Mutations in a minibinder against a HutD-family protein from Microbacterium

Target sequence: MARRARRGAGAVILRRQRDRTPVAWRNGAGVTEEVAAARTGRIGDGEGDRIAWRVSIATVDKAAPFSRFDGIDRLLMPLTPAGIHLRLSGAARDVSQFDVVAFPGEADVASIEDAPGARDLNLMVDRAFGGGQLVRSYVTGARTLRRRAGQEVVVVVALCPTLRYRGEQLEEGDAIVVDDDRTVILSGYGSVAEATVVRATG

Starting binder sequence: MSVVIRDPGSGELEELSESELREYVAALIDFLGSKEAVREFVERALADPDDPESAALVEEVFAE

This is the structural model for those sequences.
């Protein structure tokens, strides 16, 4: 069972895109930025550093295979207007902006992009740890964010530059992470990507 | 004391404590700029506008 670390008052809720460190893929076809993640205590080949869940944003600049992630369920939402173009288990799959495709981490998946700069938001969840949901949702004046019963975390990524948190404007790609019992209030008018992780009962 | 609002973006009912309501109002003032517009927004969002506890808390928050 993953240890829930209480981050306490003053834990970083706002995670700006400009503060993230992109990690280039070995094949040179893109980069990934981690928005938020948690690890389980279960051990694969050594240490207990298997992810329990992870929210990330990838930039795909050319066609490349995705890494395999045994035991992980994935949800992918394109952030750029052209969407993302995939080969998923041998078949072409076009995913429009803000639509979501789900697939197991064991699936044979590749980008078939031929232009740089396709961005997508990824939610990965260890299926023994729990399940994920990823949706487009909205702020219309104000929006209250908090974890519900059974939720491990709520991660909200701004899809627009029109939202605010505690007097600070969010830029597109900035994230709010709610992993404790605090309530977060956003204001403005616009869309967000809302990722939630629910723990398996058990 | 608390109020229940219907979040206009999610459609979900949200119970707000006094401190949460003050933060909600502050966020809306920051965005809308008019205390009167914010009061109308909050009153429209109330799940039960006839609840005397809700009305009293709204009055208290906007009296400041």
């Amino acid at each position: 069972m993953a240890r829930r670390a209480r981050r306490g008052a003053g834990a970083v809720i706002l995670r700006r895109q400009r503060d993230r460190t992109p990690v280039a893929w070995r094949n040179g076809a893109g980069v990934t930025e981690e928005v938020a993640a948690a690890r389980t205590g279960r051990i694969g080949d050594g240490e207990g550093d298997r992810i329990a869940w992870r929210v990330s944003i990838a930039t795909v600049d050319k066609a490349a295979p995705f890494s395999r992630f045994d035991g992980i369920d994935r949800l992918l939402m394109p952030l750029t207007p052209a969407g993302i173009h995939l080969r998923l288990s041998g078949a072409a799959r076009d995913v429009s902006q803000f639509d979501v495709v789900a697939f197991p981490g064991e699936a044979d998946v590749a980008s078939i992009e031929d232009a740089p700069g396709a961005r997508d938001l990824n939610l990965m969840v260890d299926r023994a740890f729990g399940g994920g949901q990823l949706v487009r949702s909205y702020v219309t004046g104000a929006r209250t964010l908090r974890r519900r019963a059974g939720q491990e975390v709520v991660v909200v990524v701004a899809l627009c530059p029109t939202l605010r948190y505690r007097g600070e404007q969010l830029e597109e790609g900035d994230a709010i992470v709610v992993d404790d019992d605090r309530t977060v209030i956003l204001s403005g008018y616009g869309s967000v990507a809302e990722a939630t992780v629910v723990r398996a009962t058990g | 004391m608390s109020v229940v609002i219907r979040d206009p973006g999610s459609g979900e009912l949200e119970e707000l404590s006094e401190s949460e309501l003050r933060e909600y109002v502050a966020a809306l003032i920051d965005f809308l700029g008019s205390k009167e517009a914010v009061r109308e927004f909050v009153e429209r969002a109330l799940a039960d506008p006839d609840d005397p506890e809700s009305a009293a808390l709204v009055e208290e928050v906007f009296a400041e």

All structures and binding outcomes described here are computed predictions rather than measurements.

Step 1. Y24A truncates a tyrosine in the binder's first helix that rests against target A142 and I185. With this mutation, the binder may well bind the target far less avidly. No reliable bound arrangement emerges, suggesting that the ring supplies nonpolar contact that a methyl group cannot. Y24 is retained.

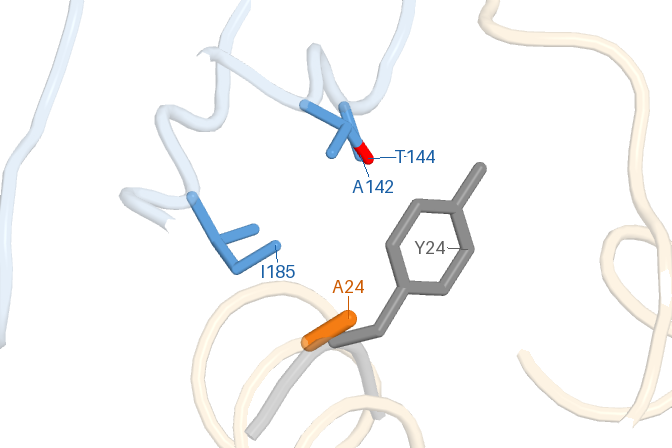
Y24A, overlaid on the earlier pose near target A142, T144 and I185, with the old side chain gray, the new one orange and target residues blue. Only one of the repeated predictions is pictured each time, with dashes for its possible hydrogen bonds; a bond that most other predictions lack is treated as absent in the text.

Step 2. Y24L replaces the same ring on target A142 and I185 with a branched aliphatic group. For this variant, the predicted affinity declines steeply. The binder's placement is again uncertain, so hydrophobicity alone seems insufficient, and tyrosine's reach or flat shape may matter. Y24 stays.

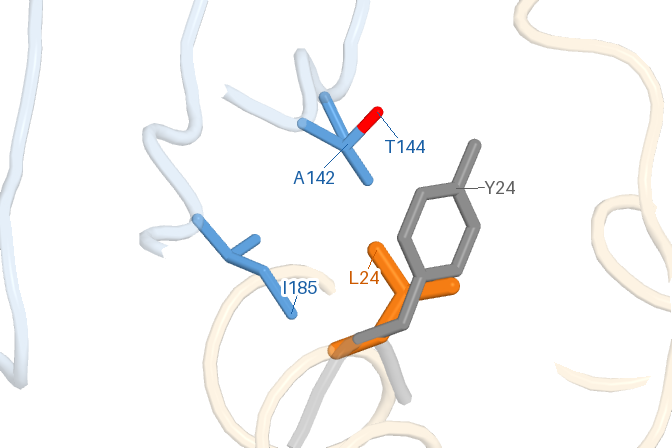
Y24L beside target A142, T144 and I185.

Step 3. D30Q neutralizes a first-helix aspartate that lies against target R164 and forms a salt bridge with it. Here, modelled binding gets worse. Q30 makes no lasting contact, and binder F31 trades target Y189 for R164. The lost charge pair is the likely cause, and D30 is kept.

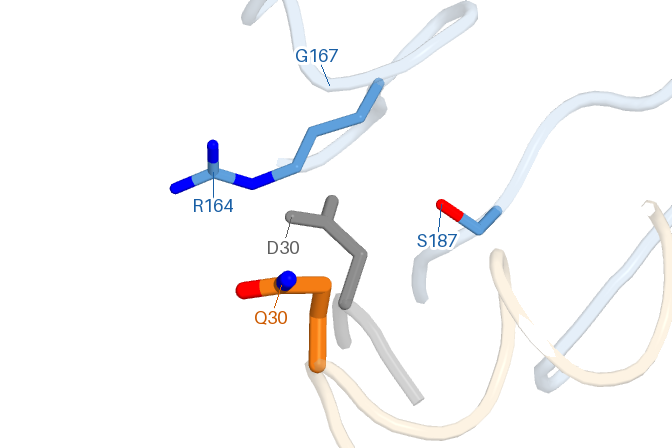
D30Q with target R164, G167 and S187.

Step 4. L28Y enlarges a first-helix leucine that sits on target G141 and A142. The binder bearing L28Y is predicted to fall far short of the best design so far. It cannot be placed with confidence, perhaps because a ring does not fit so close to the target backbone. The mutation is dropped.

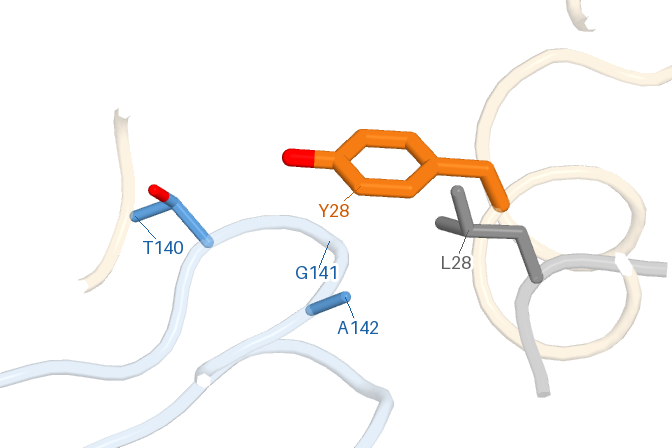
L28Y near target T140, G141 and A142.

Step 5. P8N, E23W and F31Y are made together. In the binder, the P8 backbone hydrogen-bonds to target T140, E23 pairs with target R166 and touches I185, and F31 covers target G141, G188 and Y189. If these mutations are made, binding is expected to be much poorer. No dependable complex is obtained, and the loss cannot be assigned to any one mutation. None is kept.

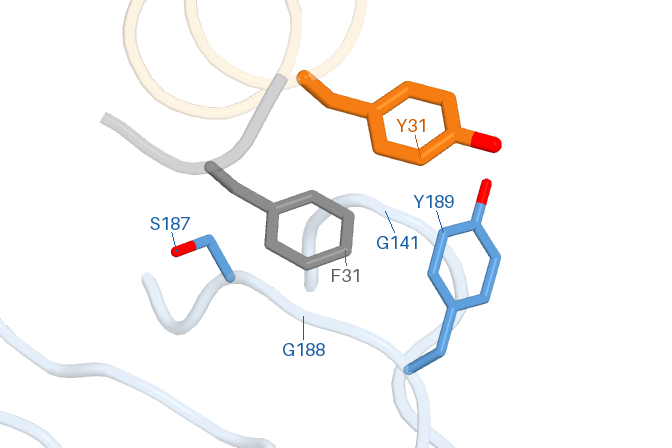
F31Y, overlaid on the earlier pose, with target G141, S187, G188 and Y189.

Step 6. F31L shrinks the first-helix side chain that covers target G141, G188 and Y189. With F31L, the binder is predicted to bind more avidly. L31 keeps target G141 and G188 and meets S187 instead of Y189. Binder P8 and A27 gain packing against target T140 and I185, respectively, while binder D7 loses its packing with target R143 and hydrogen bond to T144, and binder G9 its bond to target T140. Leucine may let the helix settle better on this glycine-rich surface. F31L is carried forward.

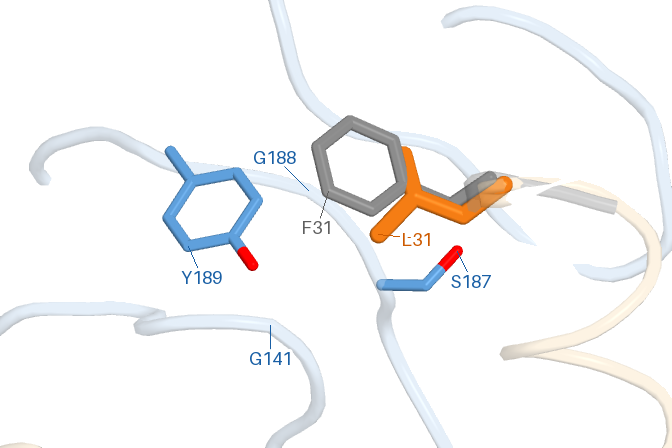
F31L with target G141, S187, G188 and Y189.

Step 7. S17D, in a loop, accompanies R44E and A45N in the second helix; none of the original residues touches the target consistently. For this variant, the computed affinity improves. The new residues also stay off the interface, but target R143 gains a hydrogen bond from binder S10 and a salt bridge from binder E12. Added negative charge may suit this arginine-rich site, although no mutation is isolated. All three are adopted.

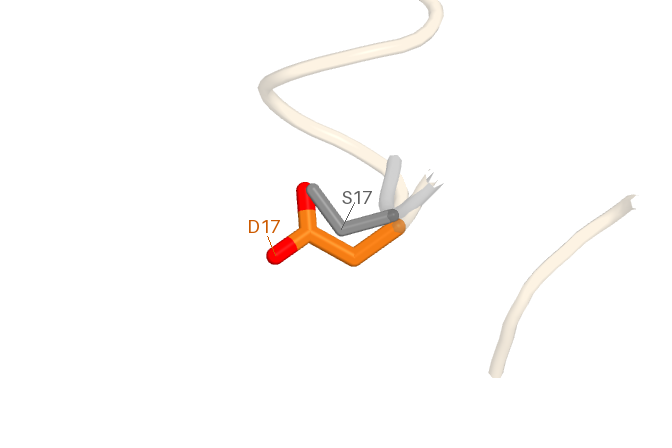
S17D, with no target residue near enough to draw.

Step 8. V38S puts a small polar residue in place of a second-helix valine that has no stable target contact. In this case, predicted binding gets better. S38 makes no such contact either, and binder D7, S10 and E12 lose their polar links to target R143. The contacts do not explain the gain, but suggest those links are dispensable. V38S joins the best design so far.

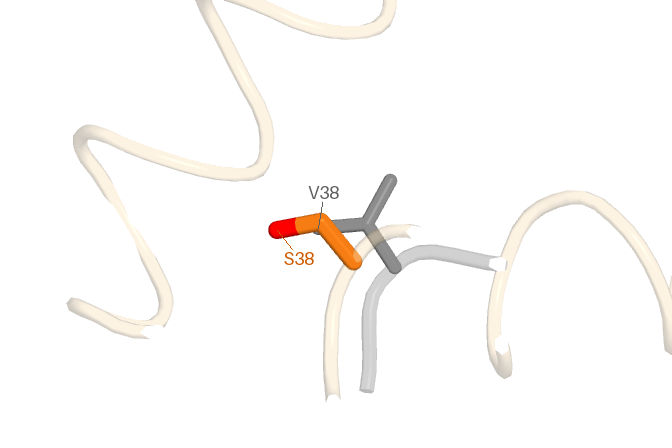
V38S, with no target residue within drawing range.

Step 9. E18D shortens a first-helix acid that does not steadily engage the target. The binder bearing E18D is predicted to perform about like the best design so far. D18 also stays clear and preserves the charge, which probably accounts for the tolerance. E18 remains.

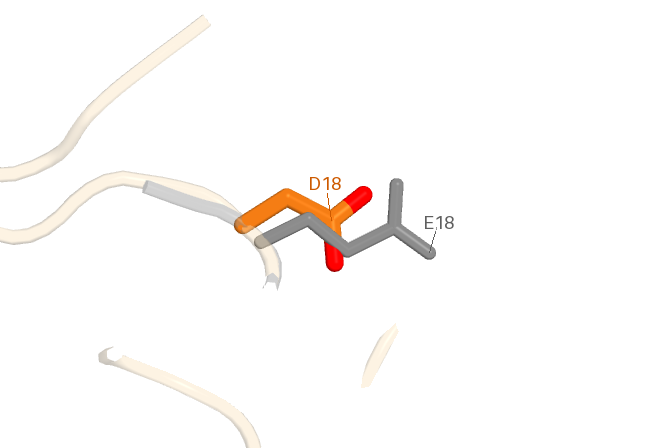
E18D, with no target residue close enough to show.

Step 10. L16F enlarges a second-strand leucine that only grazes target T144 and R146. If it is made, binding is expected to be much poorer. F16 brushes the same residues and also target I185. These light contacts do not explain the loss; the ring might disturb packing between the binder's strand and helix. L16 is retained.

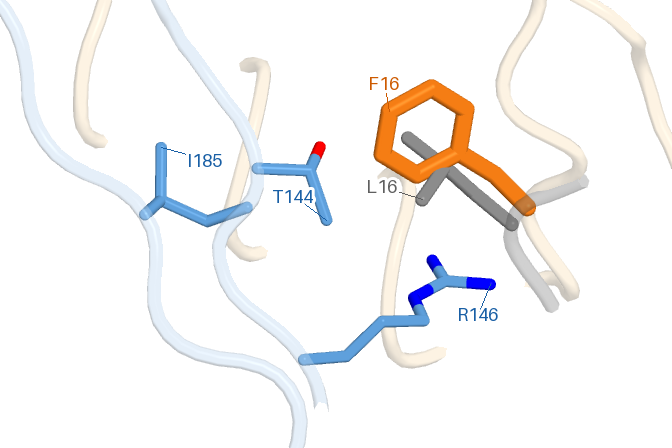
L16F near target T144, R146 and I185.

Step 11. E15R reverses the charge of a second-strand residue whose backbone hydrogen-bonds to target R146. With E15R, the modelled binder binds much as before. R15 keeps the bond, presumably because a main-chain interaction depends little on the side chain. The mutation is not adopted.

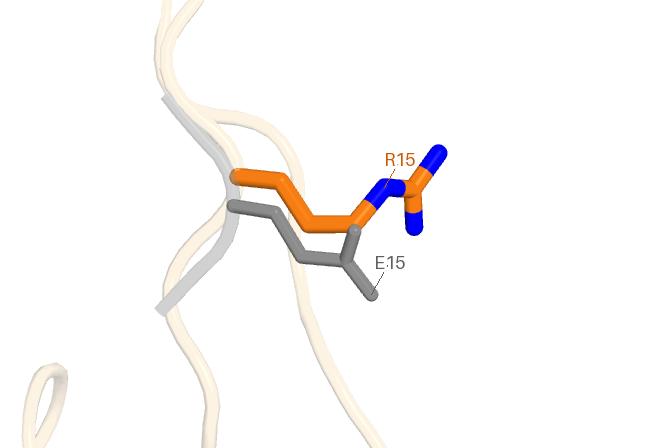
E15R, with no target residue near enough to be drawn.

Step 12. A27I adds bulk to a first-helix alanine nestled against target I185. For this variant, the predicted affinity declines sharply. No trustworthy binding mode is found, possibly because the β-branched side chain wedges the helix away from the target strands. A27 stays.

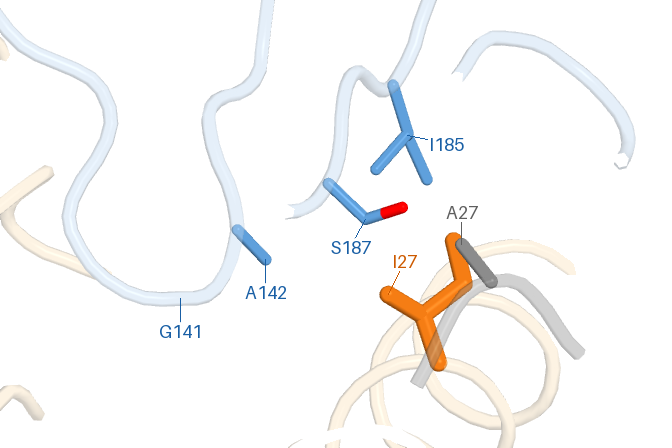
A27I among target G141, A142, I185 and S187.

Step 13. D30E lengthens the acid paired with target R164, while E43K and E44R make basic two second-helix positions that lack steady target contact. With this combination, computed binding gets worse. E30 keeps the salt bridge and also leans on R164. Binder L16 gains target T144, binder L31 exchanges target S187 for Y189, and binder A27 loses target I185. Either a shifted helix or repulsion from the target's arginines could be responsible. All three are discarded.

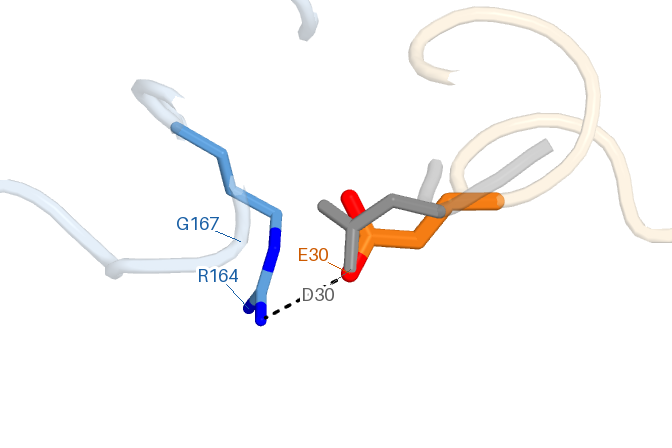
D30E with target R164 and G167.

Step 14. G9A adds a methyl group to a loop glycine that skims target T140. The binder bearing G9A is predicted to roughly match the best design so far. A9 reaches target Y138, but this contact apparently brings little net benefit. G9 is kept.

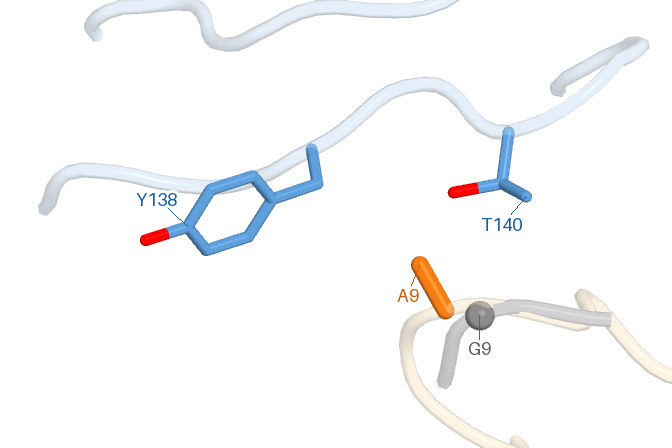
G9A beside target Y138 and T140.

Step 15. E14Y, E15H and A27T are combined. Binder E14 lies on target T144 and forms salt bridges with R146 and R148, binder E15 bonds through its backbone to target R146, and binder A27 touches target I185. If all three are made, binding is expected to be far poorer. The bound position becomes uncertain. Lost salt bridges and crowding at position 27 are plausible but inseparable causes, and none of the mutations is retained.

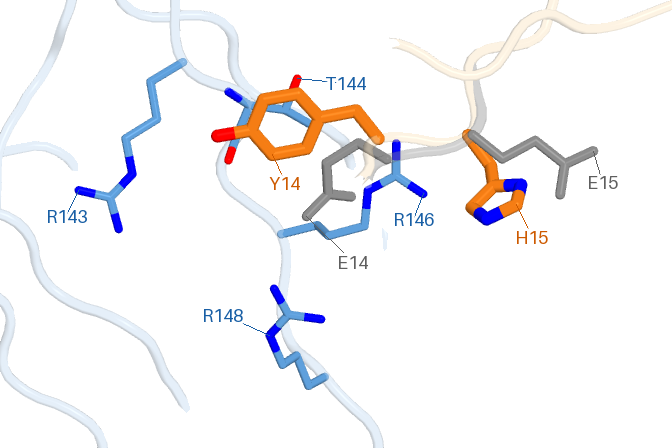
E14Y and E15H, overlaid on the earlier pose, with target R143, T144, R146 and R148.

Step 16. P8N, now alone, replaces the loop proline that rests on target T140. With P8N, the binder is predicted to bind less avidly. N8 scarcely reaches T140, although binder D7 regains a salt bridge with target R143. Proline probably contributes both packing and loop rigidity, and it is kept.

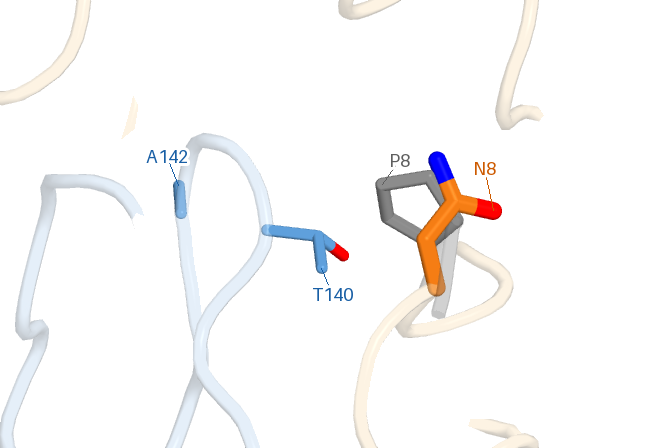
P8N near target T140 and A142.

The best design overall is that of step 8, carrying S17D, F31L, V38S, R44E and A45N. It is predicted to bind far better than the starting design, with a confidently modelled interface.

Final binder sequence: MSVVIRDPGSGELEELDESELREYVAALIDLLGSKEASREFVEENLADPDDPESAALVEEVFAE

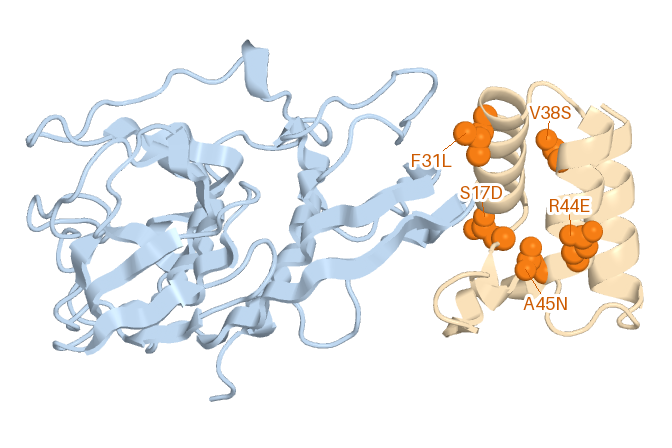
The final complex, with the target pale blue, the binder pale orange and side chains that differ from the start as orange spheres.

The predictions favor a closely fitted, largely nonpolar helix face over target G141, A142, I185, S187 and G188. On the binder, this means tyrosine at 24, a small alanine at 27 and leucines at 28 and 31, supported by F41 on target G141 and P8 on target T140.

Around this patch, they favor binder acids facing target arginines: E12 with R148, E14 with R146 and R148, E20 with R146, and D30 with R164. Of these, only D30 is tested alone. Binder position 15 contributes through its backbone and accepts either charge. Away from the interface, serine is preferred to valine at 38, and a more negative surface may help, although that evidence comes from combined mutations.

The predictions disfavor shrinking binder Y24, enlarging L16, A27 or L28, neutralizing D30 and replacing P8 with asparagine. Extra contacts with target Y138 or R143 do not by themselves signal stronger predicted binding.